A histidine on one of the target's helices sat amid the contacts in this site, with all three heavy-chain CDRs of an antibody Fv gathered around it. The target was a cobalamin adenosyltransferase from Pseudomonadota, or possibly one domain of it. Nothing here was measured: the structures were predicted, and each effect on binding reflected how the prediction model rated the interface.

Target sequence: MSIYVTQHIIDWRAASEAVRGAMQTAERIGIRINVAIVDASGNLVAFLRAPGAFLHSIEIAIDKAYCAAGFSMPTAHLAQVLESQPPAVKACLQLRPRLVTIGGGVPIRFDGSLIGAIGVSGASEEDDIQCATAGIEAMMQLERGA

Starting Fv: VH: QVQLQESGPGLVKPSETLSLTCTVSGGSISKGKYIWGWIRQPPGKGLEWIGSIDVGYETNYNPSLKSRVTISVDTSKNQFSLKMNSMTAADTAVYYCARLNLYLVSSSGGHVSQYIKYWGQGTLVTVSS VL: QSALTQPPSVSGAPGQRVAISCTGSSAYIGVNAAVHWYQQLPRTAPKLLIYGNNKRPSGVPDRFSGSQSGTSASLVITGLQPEDEADYFCQSFDNSSQRIVFGTGTKVTVL

Here is the predicted structure of the unmutated complex.
Amino acid sequence: MSIYVTQHIIDWRAASEAVRGAMQTAERIGIRINVAIVDASGNLVAFLRAPGAFLHSIEIAIDKAYCAAGFSMPTAHLAQVLESQPPAVKACLQLRPRLVTIGGGVPIRFDGSLIGAIGVSGASEEDDIQCATAGIEAMMQLERGA
Amino acid sequence: QVQLQESGPGLVKPSETLSLTCTVSGGSISKGKYIWGWIRQPPGKGLEWIGSIDVGYETNYNPSLKSRVTISVDTSKNQFSLKMNSMTAADTAVYYCARLNLYLVSSSGGHVSQYIKYWGQGTLVTVSS
Amino acid sequence: QSALTQPPSVSGAPGQRVAISCTGSSAYIGVNAAVHWYQQLPRTAPKLLIYGNNKRPSGVPDRFSGSQSGTSASLVITGLQPEDEADYFCQSFDNSSQRIVFGTGTKVTVL
Repeated sequence: MSIYVTQHIIDWRAASEAVRGAMQTAERIGIRINVAIVDASGNLVAFLRAPGAFLHSIEIAIDKAYCAAGFSMPTAHLAQVLESQPPAVKACLQLRPRLVTIGGGVPIRFDGSLIGAIGVSGASEEDDIQCATAGIEAMMQLERGA
Repeated sequence: QVQLQESGPGLVKPSETLSLTCTVSGGSISKGKYIWGWIRQPPGKGLEWIGSIDVGYETNYNPSLKSRVTISVDTSKNQFSLKMNSMTAADTAVYYCARLNLYLVSSSGGHVSQYIKYWGQGTLVTVSS
Repeated sequence: QSALTQPPSVSGAPGQRVAISCTGSSAYIGVNAAVHWYQQLPRTAPKLLIYGNNKRPSGVPDRFSGSQSGTSASLVITGLQPEDEADYFCQSFDNSSQRIVFGTGTKVTVL
């Protein structure tokens, strides 16, 4: 038995492609966003801001990515999942500074394993999610040899 | 209350493609709310997960079936579908559609599970020449 | 080979207690996973009975209970009733591979 575990984390080149893909989708649909990639441990790996995106959305995008990696689920699910928790657990989690229960954070997986997460903020929840999933798809095309 | 209803052919010839549709009523399959899945059960045998879709995010498949399975969604019709290529006699089973819920395992929110909250009635698919 | 193993059958007389075990690796049963249970009455679809190891959804009688210890989970039926004659399946989720797995199933017979 080892005193350590092996973890796969997103490479910065893949993270760069993900933020670029999310930004391209935002331009195509006419919105201005902040987009962040964290690795499987929650460390920031890549970030892009469209000029004019809401200032407070910078940290929100980073924290959406952080939550999606930490909970290993889309942030769109967090509000509902928290409602099913014991009141003390829900209250404790809601007080954490970096908890964001708004959609736009999406895990990044390879073969089911968590390697990182993307977070998008600056527009509607639906548009943020669309950009996030588009960023992941752009990155995945790189893996498939595109 | 959410209800799920499978529809599709009861008989499929070997090597053909199975196409099943699940119609959801009493709730919306709009992205960001729930996970939707397909499970099958050969007659007199156990349950096997085929795959699940988190609409707008990701689709996950049983690795043993992944090469020949596709799950898709039509949000305008409030439906999701299963296609399974290259059917054989071993694929004869009752096919269920399902709505899955996420569950936080630890009190600190460190791990996630999924369970099936609602099952469809099931539809028997027989593969026979 | 199934990742979750259950006894093929258990039986009891009305009013008695029966227990169904579900065993597997720490990826499926343990501190980082939860076990869920389904009841399948003859010729019907399965129905959620227990989720999150030990939680009963609304409408499930309190004679059904679940527990988990180590790499084993258990479903217990007290006060066994004739209508409890069914197949019971445990189920888990491996978060690292995003896979749902079911147990091998247990037929409960009421004598």

Residues are numbered sequentially along each chain, not by an antibody scheme. At the start, that histidine, target His77, hydrogen-bonded to heavy-chain Asp54 and the backbone of heavy-chain Gly32, while heavy-chain Leu102 leaned against it. Heavy-chain Tyr57, Leu104 and Val112 covered largely nonpolar surface nearby. Each candidate was made from the best design so far, the parent, and compared with it.

The first candidate combined heavy-chain Gly56 to Lys, heavy-chain Leu102 to Ile and light-chain Ser96 to Met, and the model found it far less likely to bind. In the parent, Leu102 of CDR-H3 lay against target Met73 and His77, the CDR-H2 glycine grazed target Thr133, and the CDR-L3 serine skimmed target Asp111 through Ser113. The candidate could not be placed reliably, so there were no new contacts to show which replacement was responsible. The parent stayed.

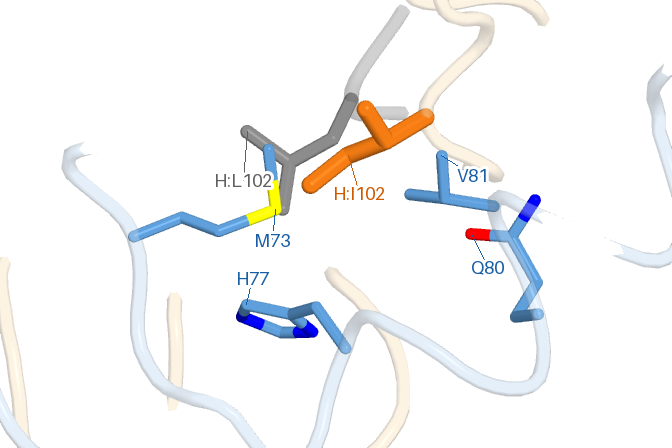
Heavy-chain Leu102 to Ile, with the old side chain in gray, the new one in orange, and target Met73, His77, Gln80 and Val81 in blue. The close-ups each come from a single predicted structure, whose polar contacts are dashed; only those that persist from model to model count as bonds in the text.

Heavy-chain Ser107 to Arg, in CDR-H3, left the predicted likelihood of binding about where it was. Neither the small hydroxyl nor the long, charged side chain made a lasting contact with the target. Elsewhere, heavy-chain Lys31 lost its packing and salt bridge with target Glu126, which suggested that this ion pair contributed little. The replacement was not kept.

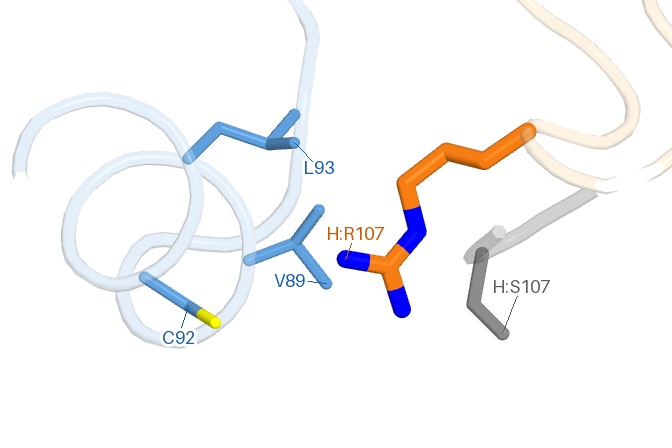
Heavy-chain Ser107 to Arg near target Val89, Cys92 and Leu93, with the parent laid onto the new pose.

With heavy-chain Glu58 to Lys, heavy-chain Ser108 to Pro and light-chain Ser96 to Arg, the Fv was less likely to bind, by the model, and the candidate was dropped. The CDR-H2 glutamate had just reached target Arg109, and the lysine now put a second positive charge beside it. Repulsion was a plausible cause, although it was not tested alone. Heavy-chain position 108 had no persistent contact before or after, and the new light-chain arginine only brushed target Gly112.

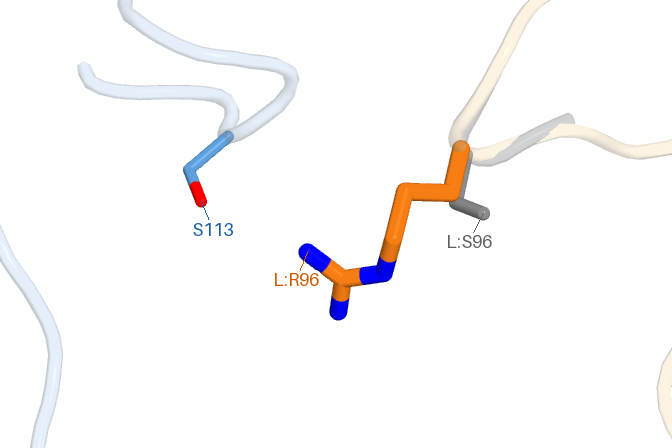
Light-chain Ser96 to Arg near target Ser113, with the parent laid onto the new pose.

Next came heavy-chain Thr59 to Pro, heavy-chain Leu102 to Pro and light-chain Asn95 to Ser, which together made binding far less likely in the prediction. Only the leucine had been substantially engaged, with target Met73 and His77; the threonine had no regular partner and the asparagine grazed target Gly112. Proline removes a backbone NH and restricts the chain, so two of them may have distorted CDR-H2 and CDR-H3. No dependable complex emerged to check that idea, and the parent stood.

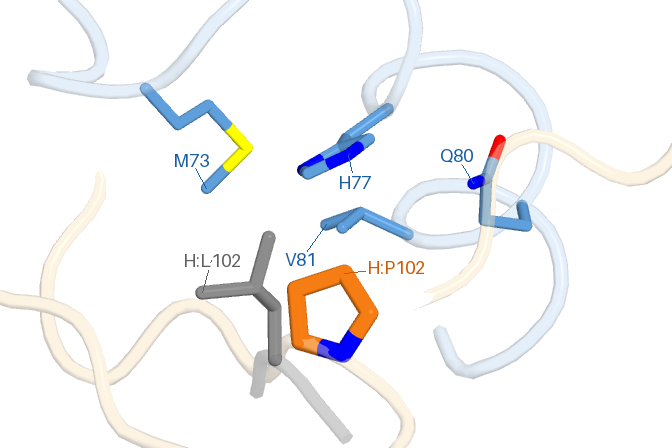
Heavy-chain Leu102 to Pro, with target Met73, His77, Gln80 and Val81.

Light-chain Lys55 to Gln, in CDR-L2, gave a candidate that the model judged more likely to bind. The lysine had held no consistent contact, whereas the glutamine lightly touched target Pro86, and light-chain Tyr51, a framework residue, settled against target Ser84. A shorter, neutral side chain may have let this edge of the light chain sit closer. This candidate became the parent.

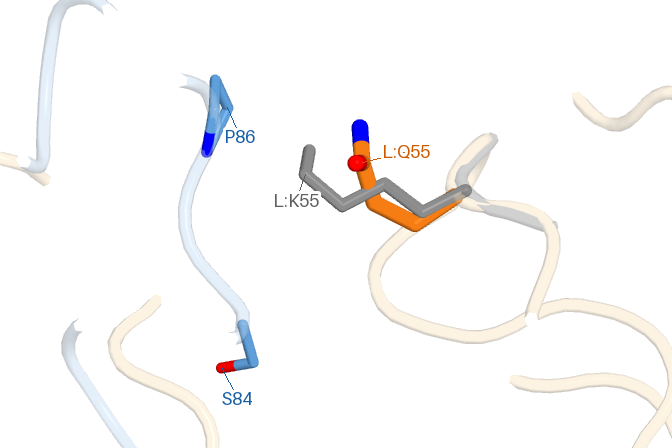
Light-chain Lys55 to Gln beside target Ser84 and Pro86, with the earlier binder laid onto the new pose.

After heavy-chain Asp54 to His, the Fv was far less likely to bind, according to the model. The CDR-H2 aspartate had hydrogen-bonded to target His77, and with histidine in its place no trustworthy pose was found. A compact carboxylate is a natural partner for an imidazole NH, and a second, bulkier ring probably could not reproduce that geometry. Here the loss could be assigned to a single replacement, and the aspartate stayed.

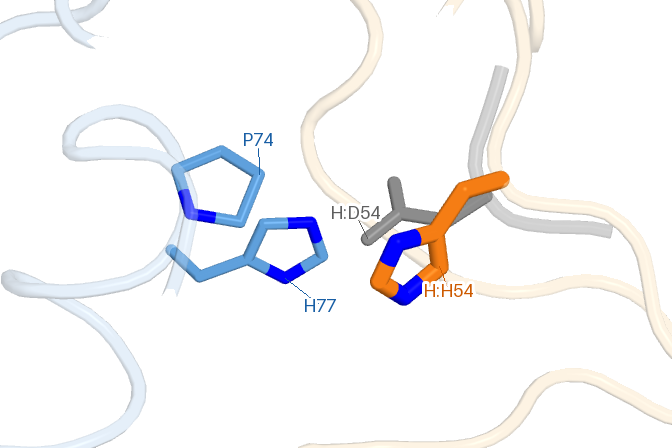
Heavy-chain Asp54 to His, with target Pro74 and His77.

Three heavy-chain replacements, Lys33 to Tyr, Gly56 to Asn and Leu104 to Asn, made predicted binding far less likely and were discarded. In the parent, the CDR-H1 lysine had a backbone hydrogen bond to target His77 and a salt bridge to target Glu125. The glycine's backbone bonded to target Thr133, and the CDR-H3 leucine rested on target Phe71 while its backbone bonded to target Gln85. The candidate thus removed a charge, added bulk at a close approach and put an amide where a hydrocarbon had met a ring. Its placement was too uncertain to separate these effects.

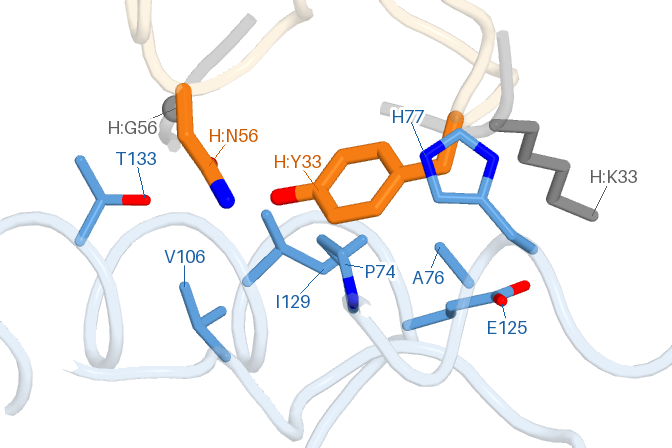
Heavy-chain Lys33 to Tyr and Gly56 to Asn, laid onto the parent's pose, among target residues including His77, Glu125 and Thr133.

The model rated heavy-chain Tyr34 to Gly, Gly56 to Glu and Glu58 to Asp, taken together, about as likely to bind as the parent. The tyrosine's packing against target Gln80 gave way to a faint glycine contact with target His77. The new glutamate lay along target Ile129 in place of the backbone bond to Thr133, and the shorter aspartate no longer reached target Arg109. Heavy-chain Leu102 gained target Val81, heavy-chain Tyr57 traded target Pro107 for Thr133, and heavy-chain Lys33 lost its bond to target His77. Gains and losses may have cancelled; the parent was retained.

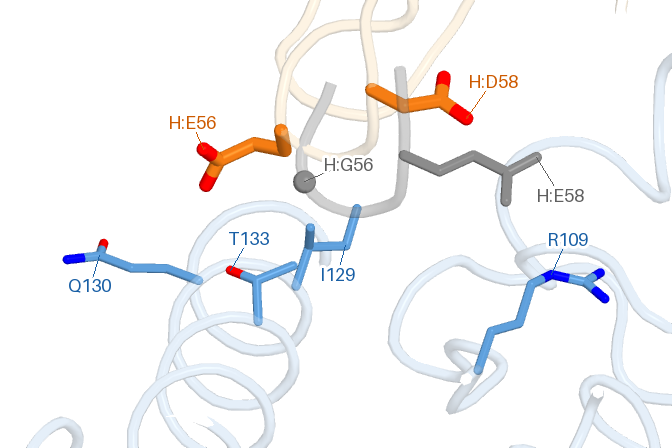
Heavy-chain Gly56 to Glu and Glu58 to Asp, with target Arg109, Ile129, Gln130 and Thr133.

Heavy-chain Gln114 to Glu made no real difference to the computed chance of binding. This CDR-H3 position did not engage the target as either amide or acid, so the added charge had no evident partner. It was not carried forward.

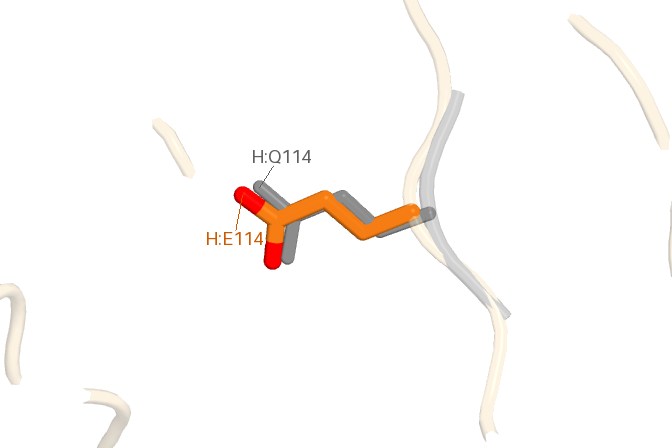
Heavy-chain Gln114 to Glu, with no target residue near enough to draw.

Heavy-chain Tyr34 to Leu, in CDR-H1, was far less likely to bind in the model's estimate, and was set aside. Where the ring had pressed against target Gln80, leucine only grazed that residue and His77. The salt bridge from heavy-chain Lys33 to target Glu125 and the bond from heavy-chain Gly56 to target Thr133 also went, though heavy-chain Leu102 gained target Val81. Glycine had been tolerated here alongside two other replacements, so losing the ring was not necessarily the whole explanation. Perhaps the branched leucine unsettled the loop, or glycine's companions had compensated.

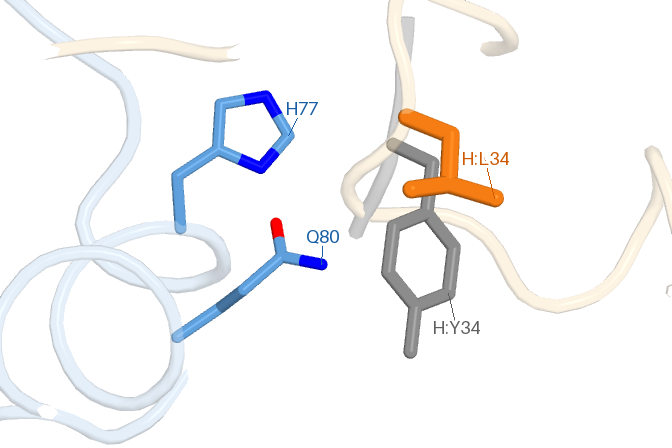
Heavy-chain Tyr34 to Leu beside target His77 and Gln80.

Within CDR-H3, heavy-chain Asn101 to Asp, Leu102 to Gly and Ser107 to Pro made the Fv more likely to bind, by the model. The aspartate lay against target Gln80 as the asparagine had. The glycine gave up leucine's contacts with target Met73 and His77, but its backbone hydrogen-bonded to target Gln80 and Ser84, and the proline reached target Val89. Heavy-chain Tyr103 also gained packing with target Gln85, and heavy-chain Tyr115 a hydrogen bond to target Ser84. Glycine's small size and flexibility may have let the loop meet these polar residues, though no replacement could be credited alone. All three passed into the new parent.

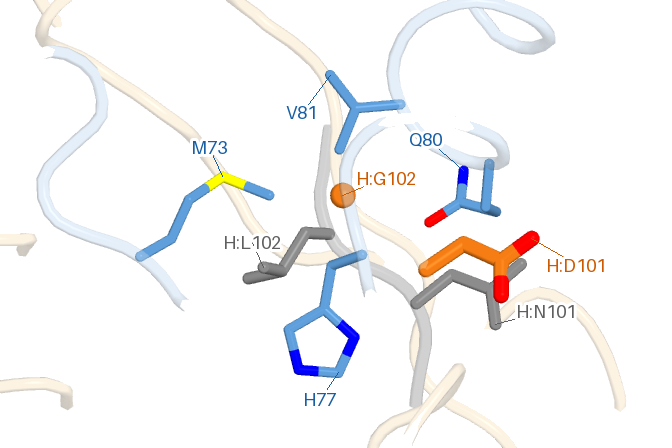
Heavy-chain Leu102 to Gly and Asn101 to Asp, with target Met73, His77, Gln80 and Val81.

Binding was predicted to be less likely with heavy-chain Tyr34 to Arg, so the tyrosine remained. Arginine still lay against target Gln80, its flat guanidinium perhaps partly standing in for the ring, and heavy-chain Ile35 picked up target His77. However, heavy-chain Tyr57 moved onto target Ile129 and Thr133, losing its packing with target Pro107 and its hydrogen bond to target Arg109. The cost may have come from that wider rearrangement.

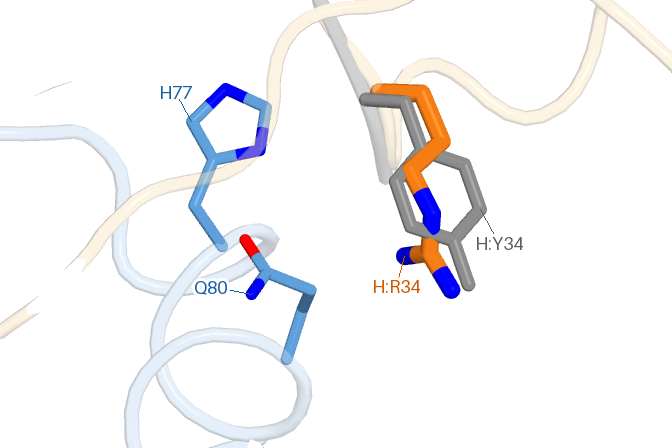
Heavy-chain Tyr34 to Arg beside target His77 and Gln80.

Light-chain Gln55 to Arg left the Fv far less likely to bind, as modelled. Glutamine by now rested on target Pro86, whereas arginine hydrogen-bonded to the backbone of target Ser84. Heavy-chain Gly102 lost its own bond to that serine and heavy-chain Tyr57 shifted as in the previous candidate, although heavy-chain Leu104 gained a backbone bond to target Gln85. Since both lysine and arginine fared worse than glutamine, a long cation seemed ill suited to this spot. Glutamine was kept.

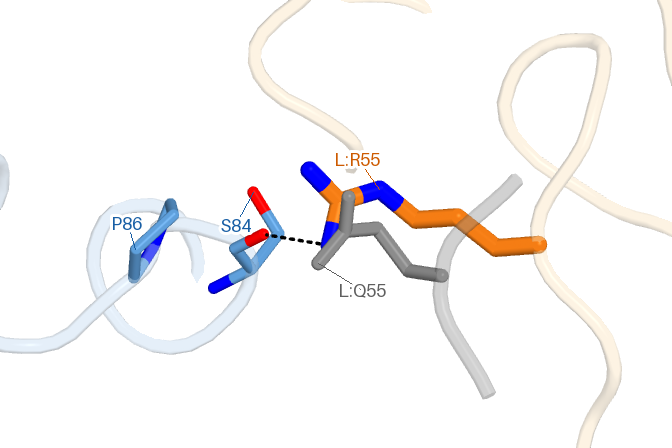
Light-chain Gln55 to Arg, with target Ser84 and Pro86.

Heavy-chain Lys31 to Gly, in CDR-H1, raised the predicted likelihood of binding and gave a new parent. The lysine had by then only been skimming target Glu126 and Ile129, and glycine kept those light touches and added one with target Ala76. Heavy-chain Tyr57 exchanged its hydrogen bond to target Arg109 for packing against it. Removing an underused side chain may have eased the loop's fit, but these small contact changes did not clearly explain the gain.

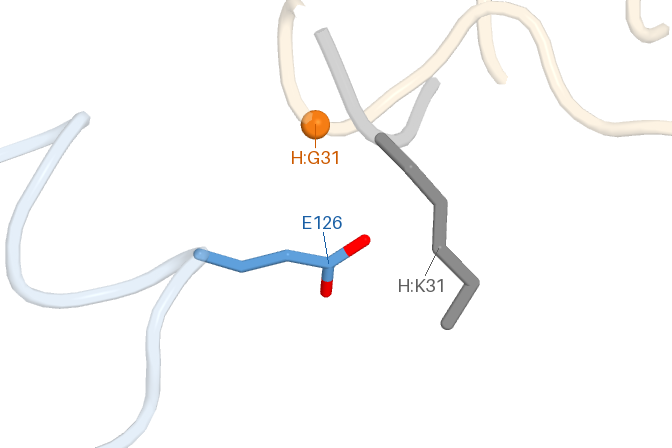
Heavy-chain Lys31 to Gly beside target Glu126.

For light-chain Asn95 to Asp, the model saw binding as neither more nor less likely, and the parent stayed. Neither residue held on to the target from this CDR-L3 position. The salt bridge between heavy-chain Lys33 and target Glu125 disappeared without apparent penalty, suggesting that it was dispensable.

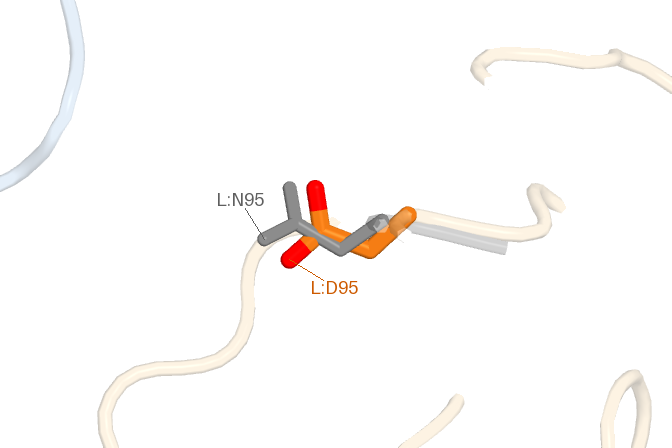
Light-chain Asn95 to Asp, with no target residue close enough to show.

Heavy-chain Pro107 to Asn came out about as likely to bind as the parent in the prediction, and was not adopted. The proline's contact with target Val89 was lost and asparagine made none in its place. That hinted that the earlier CDR-H3 gain owed more to heavy-chain positions 101 and 102.

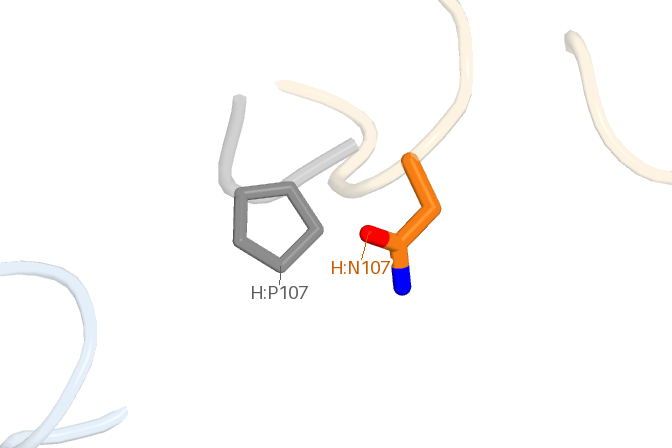
Heavy-chain Pro107 to Asn, with the parent laid onto the new pose and no target residue near enough to draw.

The best design overall carried light-chain Lys55 to Gln and heavy-chain Lys31 to Gly, Asn101 to Asp, Leu102 to Gly and Ser107 to Pro. By the model, it was far more likely to bind than the starting Fv, and its interface was predicted with confidence.

Final Fv: VH: QVQLQESGPGLVKPSETLSLTCTVSGGSISGGKYIWGWIRQPPGKGLEWIGSIDVGYETNYNPSLKSRVTISVDTSKNQFSLKMNSMTAADTAVYYCARLDGYLVSPSGGHVSQYIKYWGQGTLVTVSS VL: QSALTQPPSVSGAPGQRVAISCTGSSAYIGVNAAVHWYQQLPRTAPKLLIYGNNQRPSGVPDRFSGSQSGTSASLVITGLQPEDEADYFCQSFDNSSQRIVFGTGTKVTVL

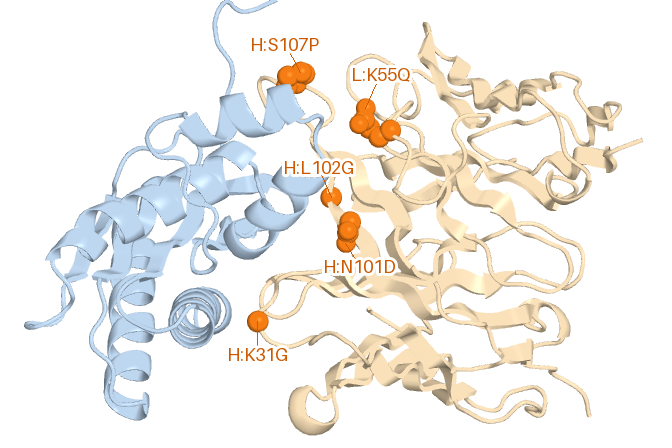
The whole final complex, with the target in pale blue, the binder in pale orange and the side chains that differ from the start as orange spheres.

The predictions favored a binder that held target His77 with a short carboxylate at heavy-chain 54 and the backbone of heavy-chain Gly32 and Lys33. They preferred tyrosine at heavy-chain 34 against target Gln80, and the pairing of heavy-chain Asp101 with Gly102, whose backbone bonded to that same glutamine. Hydrophobic and aromatic side chains covered the flanks, though none was tested alone: heavy-chain Tyr57 on target Pro74, Val106, Pro107 and Arg109, heavy-chain Leu104 on target Phe71 and Val81, and heavy-chain Val112 on target Met73. Heavy-chain Tyr103 and Tyr115 and light-chain Tyr51 surrounded target Ser84.

At the edges, the model favored glycine at heavy-chain 31 and neutral glutamine at light-chain 55, and seemed to care little about the salt bridges to target Glu125 and Glu126. It disfavored histidine at heavy-chain 54, leucine or arginine at heavy-chain 34, and a long cation at light-chain 55. With less certainty, because they came in combinations, it also argued against a positive charge at heavy-chain 58 facing target Arg109, prolines at heavy-chain 59 and 102, and a polar residue at heavy-chain 104.